# Binder mutations against a DUF4325 domain-containing protein

The target is a DUF4325 domain-containing protein from an Oxalobacteraceae bacterium.

Target sequence: MKPSLRTPNEIGIRFLGSRDRARELRHQVEKMLAESGEVTLDFSDIQVGQSFVDELVGVLLLVRGPGVLEQLIFKSCAPNVRAAIEFVVADRYDEYVRTRAH

Starting binder: MSASEYFDILEILEEAIKEVEELAEESGGNGETKRILKEVLEILREMMKYFLNMWVKRVLDRA

Folding the sequences together gives this model.
């Protein structure tokens, strides 16, 4: 397993993730976004499930709004990770629009 | 088209959906008008799903 070596605006996702771990990483991403206009999420070292992606990316979308995705770079996504991100974003975007449209 | 351009379209669609929903509420008991506005909402939501898919693909592709 590679160590997470990165620039100040990049975070490595190195472990098979739980929702708890994703929450910790999401809080780190939120702090990095406050310090930088762009954050890179590097998925090169692990496989992740939809629940991890939802807690990391989906919840971030709900809290900060969907425009936050314009500040994220998704690096080294395997096909299953890409599909998970697509599903999670669609699901949470729909939730975001429905809760804000009223 | 860039990710940001697709996202701009999504914001426009969100605003349009909000406006049509408000019109449907104002139509109250007018069944024909409310039915037509609901059909417009269905179209707008389908457009939103399309542009959302395009937006996410462009976000992921720029890595």
């Amino acid at each position: 397993m590679k160590p997470s070596l990165r620039t100040p605006n990049e975070i490595g996702i190195r472990f098979l993730g739980s929702r708890d771990r994703a929450r910790e990483l999401r809080h780190q991403v939120e702090k990095m976004l406050a310090e930088s206009g762009e954050v890179t999420l590097d998925f090169s070292d692990i496989q992740v499930g939809q629940s991890f992606v939802d807690e990391l990316v989906g919840v971030l979308l709900l809290v900060r709004g969907p425009g936050v995705l314009e500040q994220l770079i998704f690096k080294s996504c395997a096909p299953n990770v890409r599909a998970a991100i697509e599903f999670v974003v669609a699901d949470r975007y729909d939730e975001y629009v429905r809760t804000r449209a009223h | 088209m860039s990710a940001s351009e697709y996202f701009d379209i999504l914001e426009i669609l969100e605003e349009a959906i909000k406006e049509v929903e408000e019109l449907a509420e104002e139509s109250g008991g007018n069944g024909e008008t409310k039915r037509i506005l609901k059909e417009v909402l269905e179209i707008l939501r389908e457009m939103m799903k399309y542009f959302l898919n395009m937006w996410v693909k462009r976000v992921l592709d720029r890595a």

All structures and binding outcomes here are computed predictions, not measurements.

## 1. p.Met48Leu

Met48, in the binder's second helix, rests against target Tyr93 and Val97. The predicted consequence of p.Met48Leu is preserved binding, so the starting design remains the running best. The shorter leucine keeps Tyr93 but loses Val97, a contact that seems dispensable here.

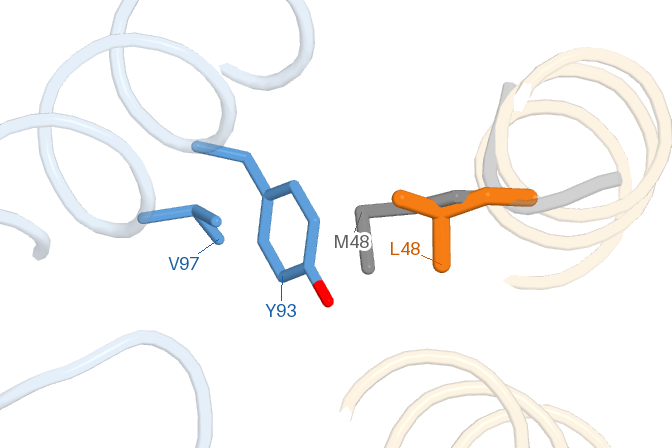
p.Met48Leu beside target Tyr93 and Val97, with the old side chain gray, the new one orange and target residues blue. Only one of the repeated predictions is pictured each time, with dashes for its possible hydrogen bonds; some don't hold up in repeat predictions, and the text doesn't count them.

## 2. p.Val59Ser

Binder Val59, late in the second helix, leans on target Phe74. With p.Val59Ser, binding is expected to fall sharply relative to the running best. No reliable complex emerges, perhaps because small, polar serine covers the aromatic ring poorly.

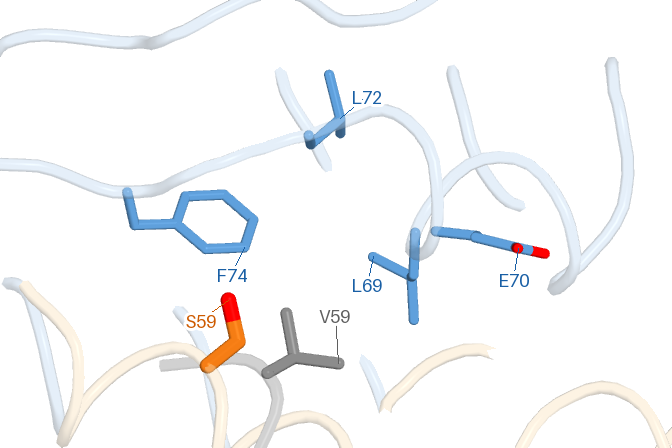
p.Val59Ser near target Leu69, Glu70, Leu72 and Phe74.

## 3. p.Ser4Trp + p.Leu10Tyr + p.Glu21Arg + p.Leu60Val

In the binder's first helix, Ser4 grazes target Glu70, Leu10 meets Tyr93 and Glu21 brushes Ala101. In its second, Leu60 nestles among target Phe74, Arg82, Ile85 and Glu86. Swapped into the running best, these mutations greatly impair predicted binding. The binder cannot be placed confidently, and no single mutation can be blamed.

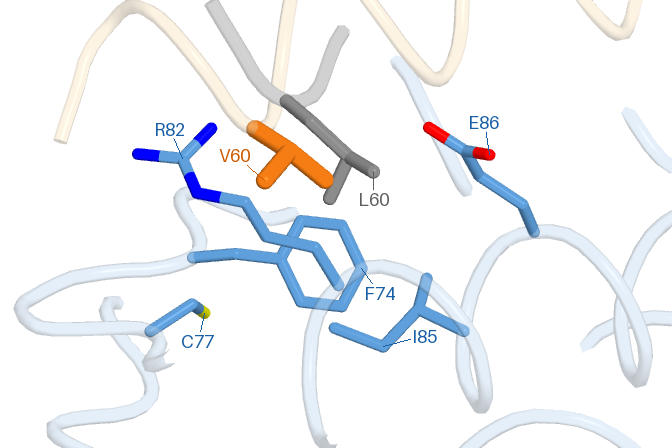
p.Leu60Val among target Phe74, Cys77, Arg82, Ile85 and Glu86.

## 4. p.Leu52Ile + p.Ala63Gly

Binder Leu52, in the second helix, contacts target Ala90 and Tyr93, while the terminal Ala63 skims target Ile73, Phe74 and Lys75. The predicted consequence is stronger binding, and both mutations enter the running best.

Ile52 keeps the same partners, and Gly63 remains marginal. Binder Trp55 gains target Tyr93 and binder Ala3 gains target Glu70, although binder Arg45 now lies near the like-charged target Arg98. A subtle reseating may explain the gain.

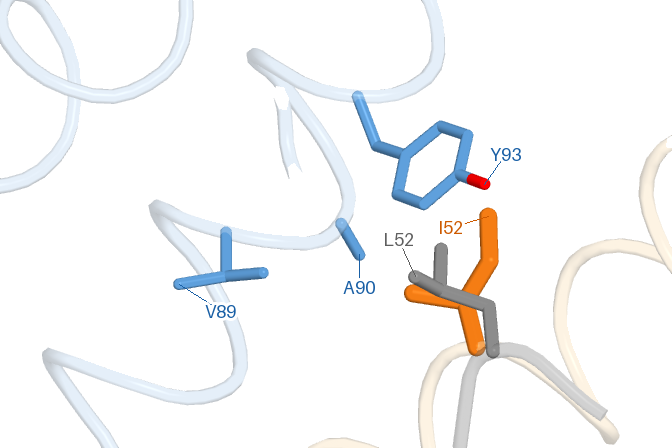
p.Leu52Ile beside target Val89, Ala90 and Tyr93.

## 5. p.Phe7Tyr + p.Val56Pro + p.Lys57Gln + p.Leu60Gln

Binder Phe7 covers target Pro66 and Gly67. Binder Val56 touches target Glu86 and Val89, binder Lys57 also meets Glu86, and binder Leu60 occupies its site by target Phe74. Binding of this variant is expected to decrease greatly, and no dependable arrangement is found. Proline may disrupt the helix and glutamine may be too polar at position 60, but neither effect is isolated.

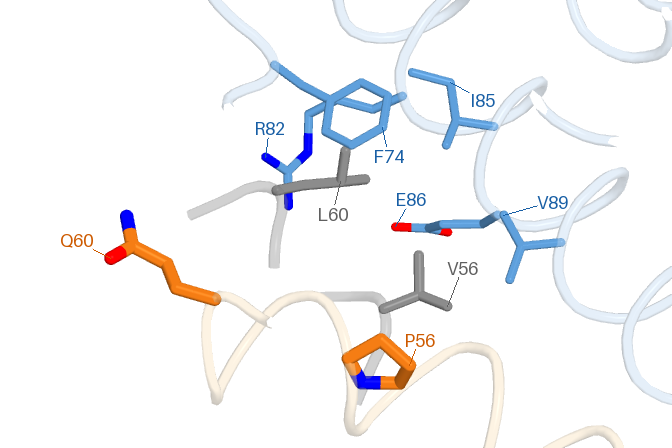
p.Leu60Gln and p.Val56Pro near target Phe74, Arg82, Ile85, Glu86 and Val89, with the variant laid onto the earlier design's pose.

## 6. p.Leu60Tyr

Binder Leu60 sits between target Phe74, Arg82, Ile85 and Glu86. On its own, p.Leu60Tyr severely impairs predicted binding. The model yields no trustworthy complex, suggesting that this site depends on leucine's particular size and shape.

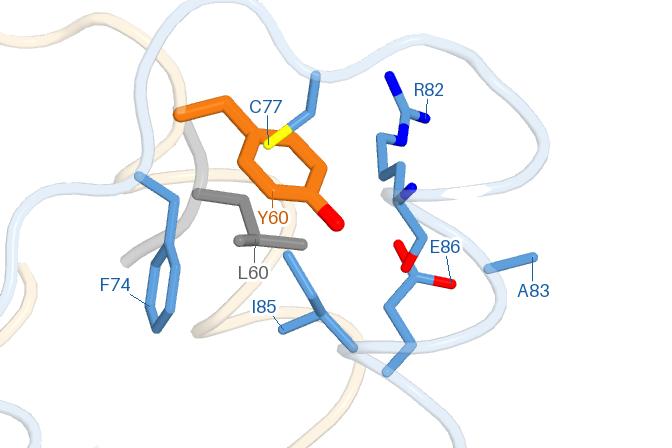
p.Leu60Tyr among target Phe74, Cys77, Arg82, Ala83, Ile85 and Glu86.

## 7. p.Val59Phe

Binder Val59 lies against target Phe74. The predicted consequence of p.Val59Phe is much weaker binding. The new ring contacts target Leu69 and Glu70 instead, and binder Trp55 loses its hydrogen bond to Glu70. Extra bulk probably unsettles the neighboring contacts.

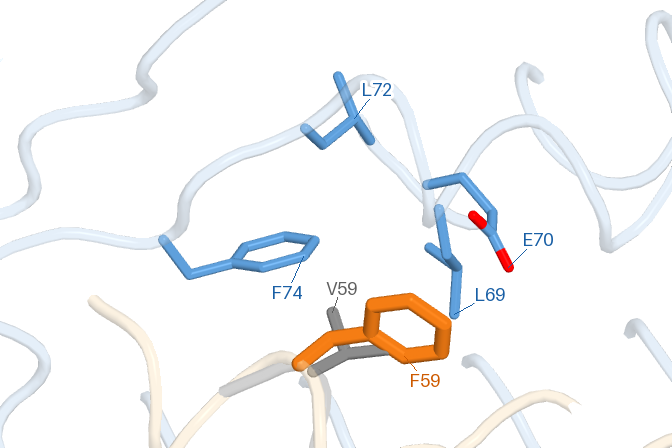
p.Val59Phe near target Leu69, Glu70, Leu72 and Phe74.

## 8. p.Phe7Leu + p.Glu21Tyr + p.Arg45Met + p.Lys49Leu

Binder Phe7 rests on target Pro66 and Gly67, and binder Glu21 grazes target His102. In the binder's second helix, Arg45 sits near target Arg98, while Lys49 has no steady partner. Binding is expected to increase, and this variant becomes the running best.

Leu7 contacts target Glu70, Tyr21 lies against target Ala101 and His102, and Met45 meets target Val97 and Arg98. Leu49 still lacks a partner. Binder Glu14 trades a salt bridge with target Arg100 for a hydrogen bond to target Tyr93. Relieved charge repulsion and added packing plausibly help, though the credit belongs to the group.

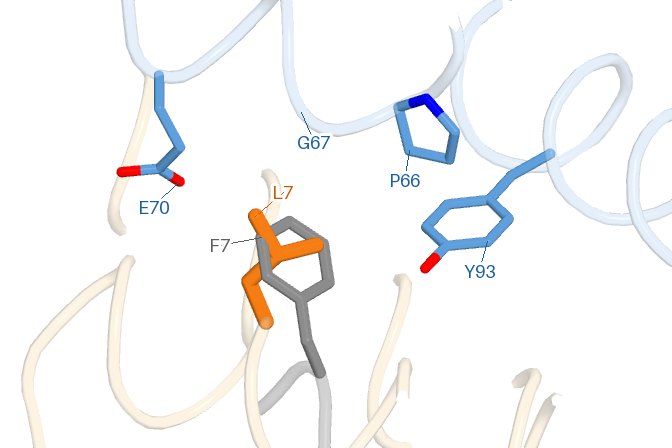
p.Phe7Leu near target Pro66, Gly67, Glu70 and Tyr93.

## 9. p.Leu7Ile + p.Leu60Val + p.Asp61Gln + p.Gly63Tyr

Binder Leu7 touches target Glu70. Near the binder's end, Leu60 fills its site, Asp61 forms a salt bridge with target Arg82, and Gly63 skims the target's Ile73–Lys75 strand. Swapped in together, these mutations badly impair predicted binding, leaving the binder's placement uncertain. Losing Leu60 is again a suspect, as is removing the charge at position 61.

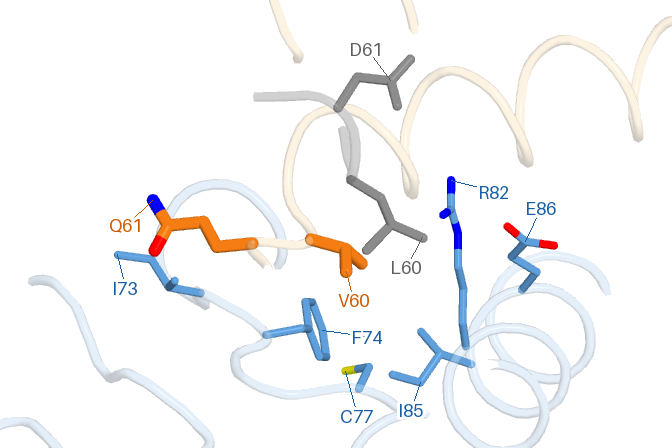
p.Leu60Val and p.Asp61Gln near target Ile73, Phe74, Cys77, Arg82, Ile85 and Glu86.

## 10. p.Val59Trp

Binder Val59 adjoins target Phe74. The predicted consequence of p.Val59Trp is weakened binding. Tryptophan hydrogen-bonds to the backbone of target Leu69 and Leu72 and contacts Leu69, Phe74, Ile85 and Val89, but binder Trp55 loses target Pro66. These additions may soften the cost of bulk compared with phenylalanine, without repaying it.

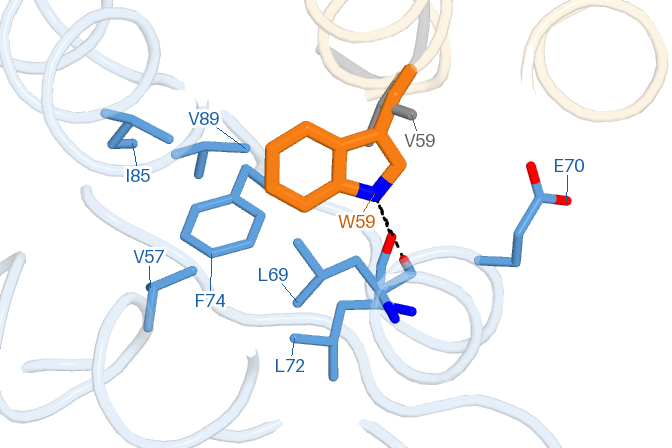
p.Val59Trp among target Val57, Leu69, Glu70, Leu72, Phe74, Ile85 and Val89.

## 11. p.Ile17Tyr

Ile17, in the binder's first helix, touches target Val97. With p.Ile17Tyr, binding is expected to increase, and the mutation joins the running best.

Tyrosine spans target Val97, Arg98 and Ala101, and binder Glu42 gains a salt bridge with Arg98. Some packing is lost elsewhere, but the broad ring probably covers this end of the target's helix better.

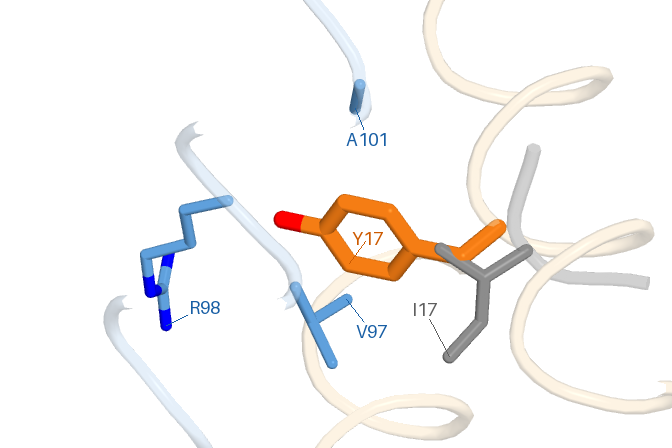
p.Ile17Tyr against target Val97, Arg98 and Ala101.

## 12. p.Met48Phe

Binder Met48 contacts target Tyr93 and Val97. Swapped into the running best, p.Met48Phe impairs predicted binding. Phenylalanine keeps both partners, but binder Met45 loses Val97 and binder Glu42 loses its bridge to target Arg98. A rigid ring may displace neighbors where methionine or leucine fits.

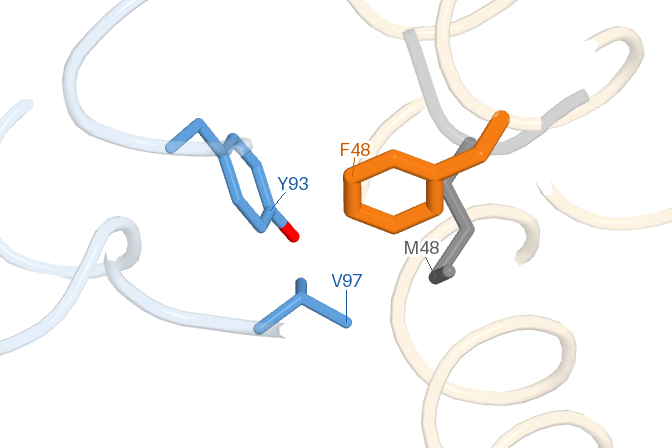
p.Met48Phe beside target Tyr93 and Val97.

## 13. p.Asp8Arg + p.Trp55Tyr

Binder Asp8 has no lasting target contact. Binder Trp55 covers target Pro66, Leu69 and Glu70 and hydrogen-bonds to Glu70. The predicted consequence is roughly preserved binding, so neither mutation is kept.

Arg8 also finds no partner. Tyr55 covers the same patch and hydrogen-bonds to the backbone of Pro66 and Glu70, suggesting that either aromatic hydrogen-bond donor can serve.

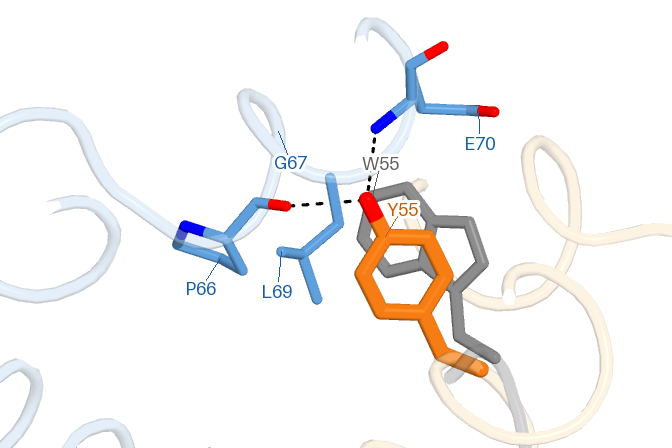
p.Trp55Tyr near target Pro66, Gly67, Leu69 and Glu70.

## 14. p.Trp55Met + p.Lys57Ile + p.Val59Asn + p.Asp61Glu

Along the binder's second helix, Trp55 covers target Pro66, Leu69 and Glu70, Lys57 meets Glu86, Val59 touches Leu69 and Phe74, and Asp61 pairs with Arg82. Binding of this variant is expected to decrease relative to the running best.

Met55 retains only Leu69, Ile57 makes glancing contact, and Glu61 loses the salt bridge. Asn59 hydrogen-bonds to the target's backbone, but binder Leu60 loses target Ile85 and Glu86. The combined losses probably outweigh the new bonds.

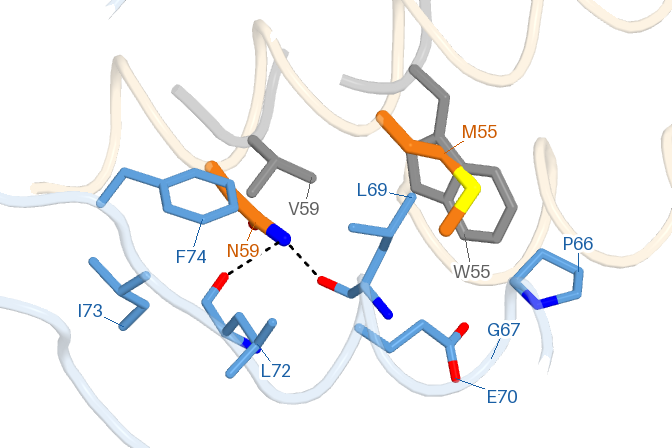
p.Val59Asn and p.Trp55Met near target Pro66, Gly67, Leu69, Glu70, Leu72, Ile73 and Phe74.

## 15. p.Ala3Ser + p.Leu7Val + p.Tyr17Phe + p.Ile52Gly

Binder Ala3 touches target Glu70, and binder Leu7 grazes target Gly67. Binder Tyr17 spans target Val97, Arg98 and Ala101, while binder Ile52 contacts target Leu69 and Tyr93. Swapped into the running best, the set greatly impairs predicted binding.

Ser3 and Val7 engage Glu70, but Phe17 keeps only Ala101, Gly52 hardly reaches Tyr93, and binder Tyr21 loses target Ala101 and His102. Lost packing and glycine's weak helix preference may both contribute.

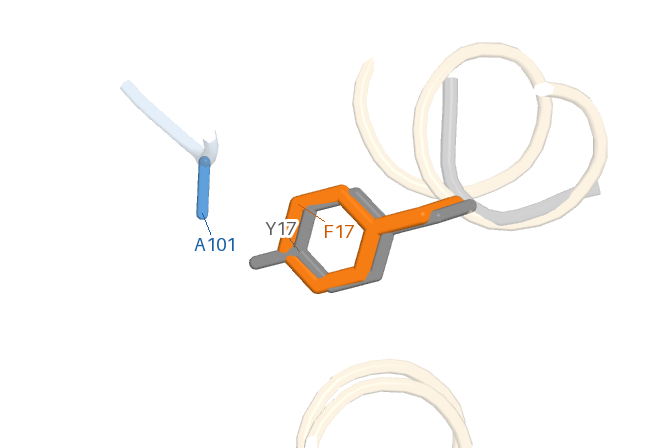
p.Tyr17Phe near target Ala101, with the old binder laid onto the new pose.

## 16. p.Met45Glu

Binder Met45 lies across target Asp94, Val97 and Arg98. The predicted consequence of p.Met45Glu is weakened binding. Glutamate pairs with Arg98 but sits near the negative Asp94, and binder Glu42 loses its own bridge to Arg98. With both charges nearby, a neutral side chain seems to fit best.

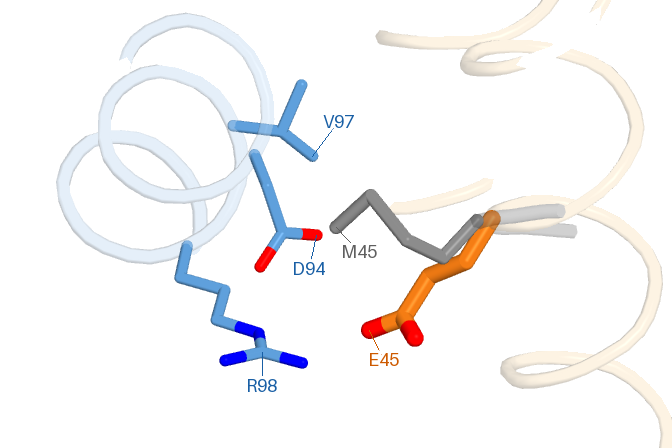
p.Met45Glu beside target Asp94, Val97 and Arg98.

## 17. p.Glu14Asp + p.Glu42Arg + p.Met48Phe + p.Leu60Ile

Binder Glu14 hydrogen-bonds to target Tyr93, and binder Glu42 pairs with target Arg98. Binder Met48 touches target Tyr93 and Val97, and binder Leu60 sits by target Phe74 and Ile85. Binding is expected to drop steeply, with no credible complex to inspect. Charge reversal, shorter reach and altered packing are all possible causes.

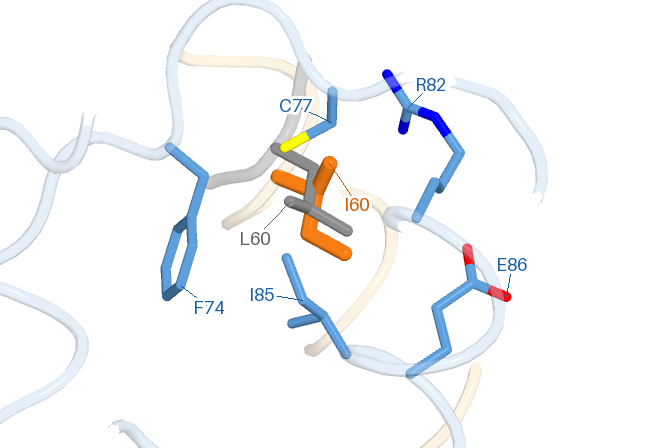
p.Leu60Ile among target Phe74, Cys77, Arg82, Ile85 and Glu86.

## What this target wants from a binder

Variant 11 is the overall best, with a confidently modeled interface and much stronger predicted binding than the start. It carries p.Phe7Leu + p.Ile17Tyr + p.Glu21Tyr + p.Arg45Met + p.Lys49Leu + p.Leu52Ile + p.Ala63Gly.

Final binder: MSASEYLDILEILEEAYKEVYELAEESGGNGETKRILKEVLEILMEMMLYFINMWVKRVLDRG

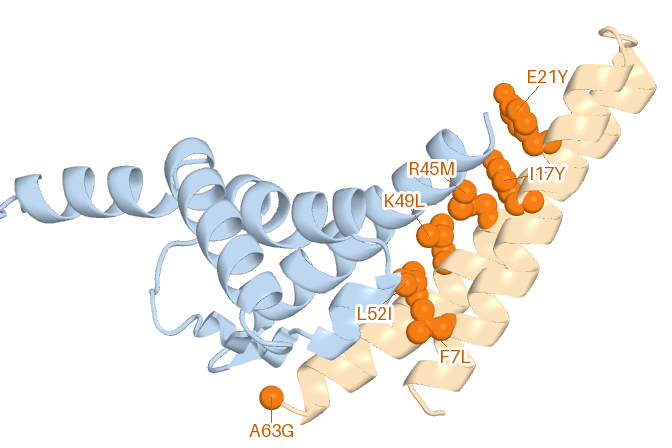
The final complex, with the target pale blue, the binder pale orange and side chains that differ from the start as orange spheres.

Around target Phe74, the predictions favor compact, nonpolar binder Val59 and Leu60. Every variant replacing either fares worse, although only tyrosine is tested alone at position 60. Beside target Pro66, Leu69 and Glu70, they favor an aromatic hydrogen-bond donor at binder position 55.

Along the target's last helix, they favor broad coverage by binder Tyr17, neutral Met45 and aliphatic side chains at 48 and 52. Binder Tyr21 extends this coverage, though its contribution is not isolated. Polar contacts complete the modeled interface: binder Glu14 with target Tyr93, Glu42 with Arg98, Asp61 with Arg82, and both Arg58 and Arg62 with Glu70.

The predictions argue against bulky or polar replacements at binder positions 59 and 60, phenylalanine at 48, charge at 45 and, less certainly, proline or glycine within the second helix.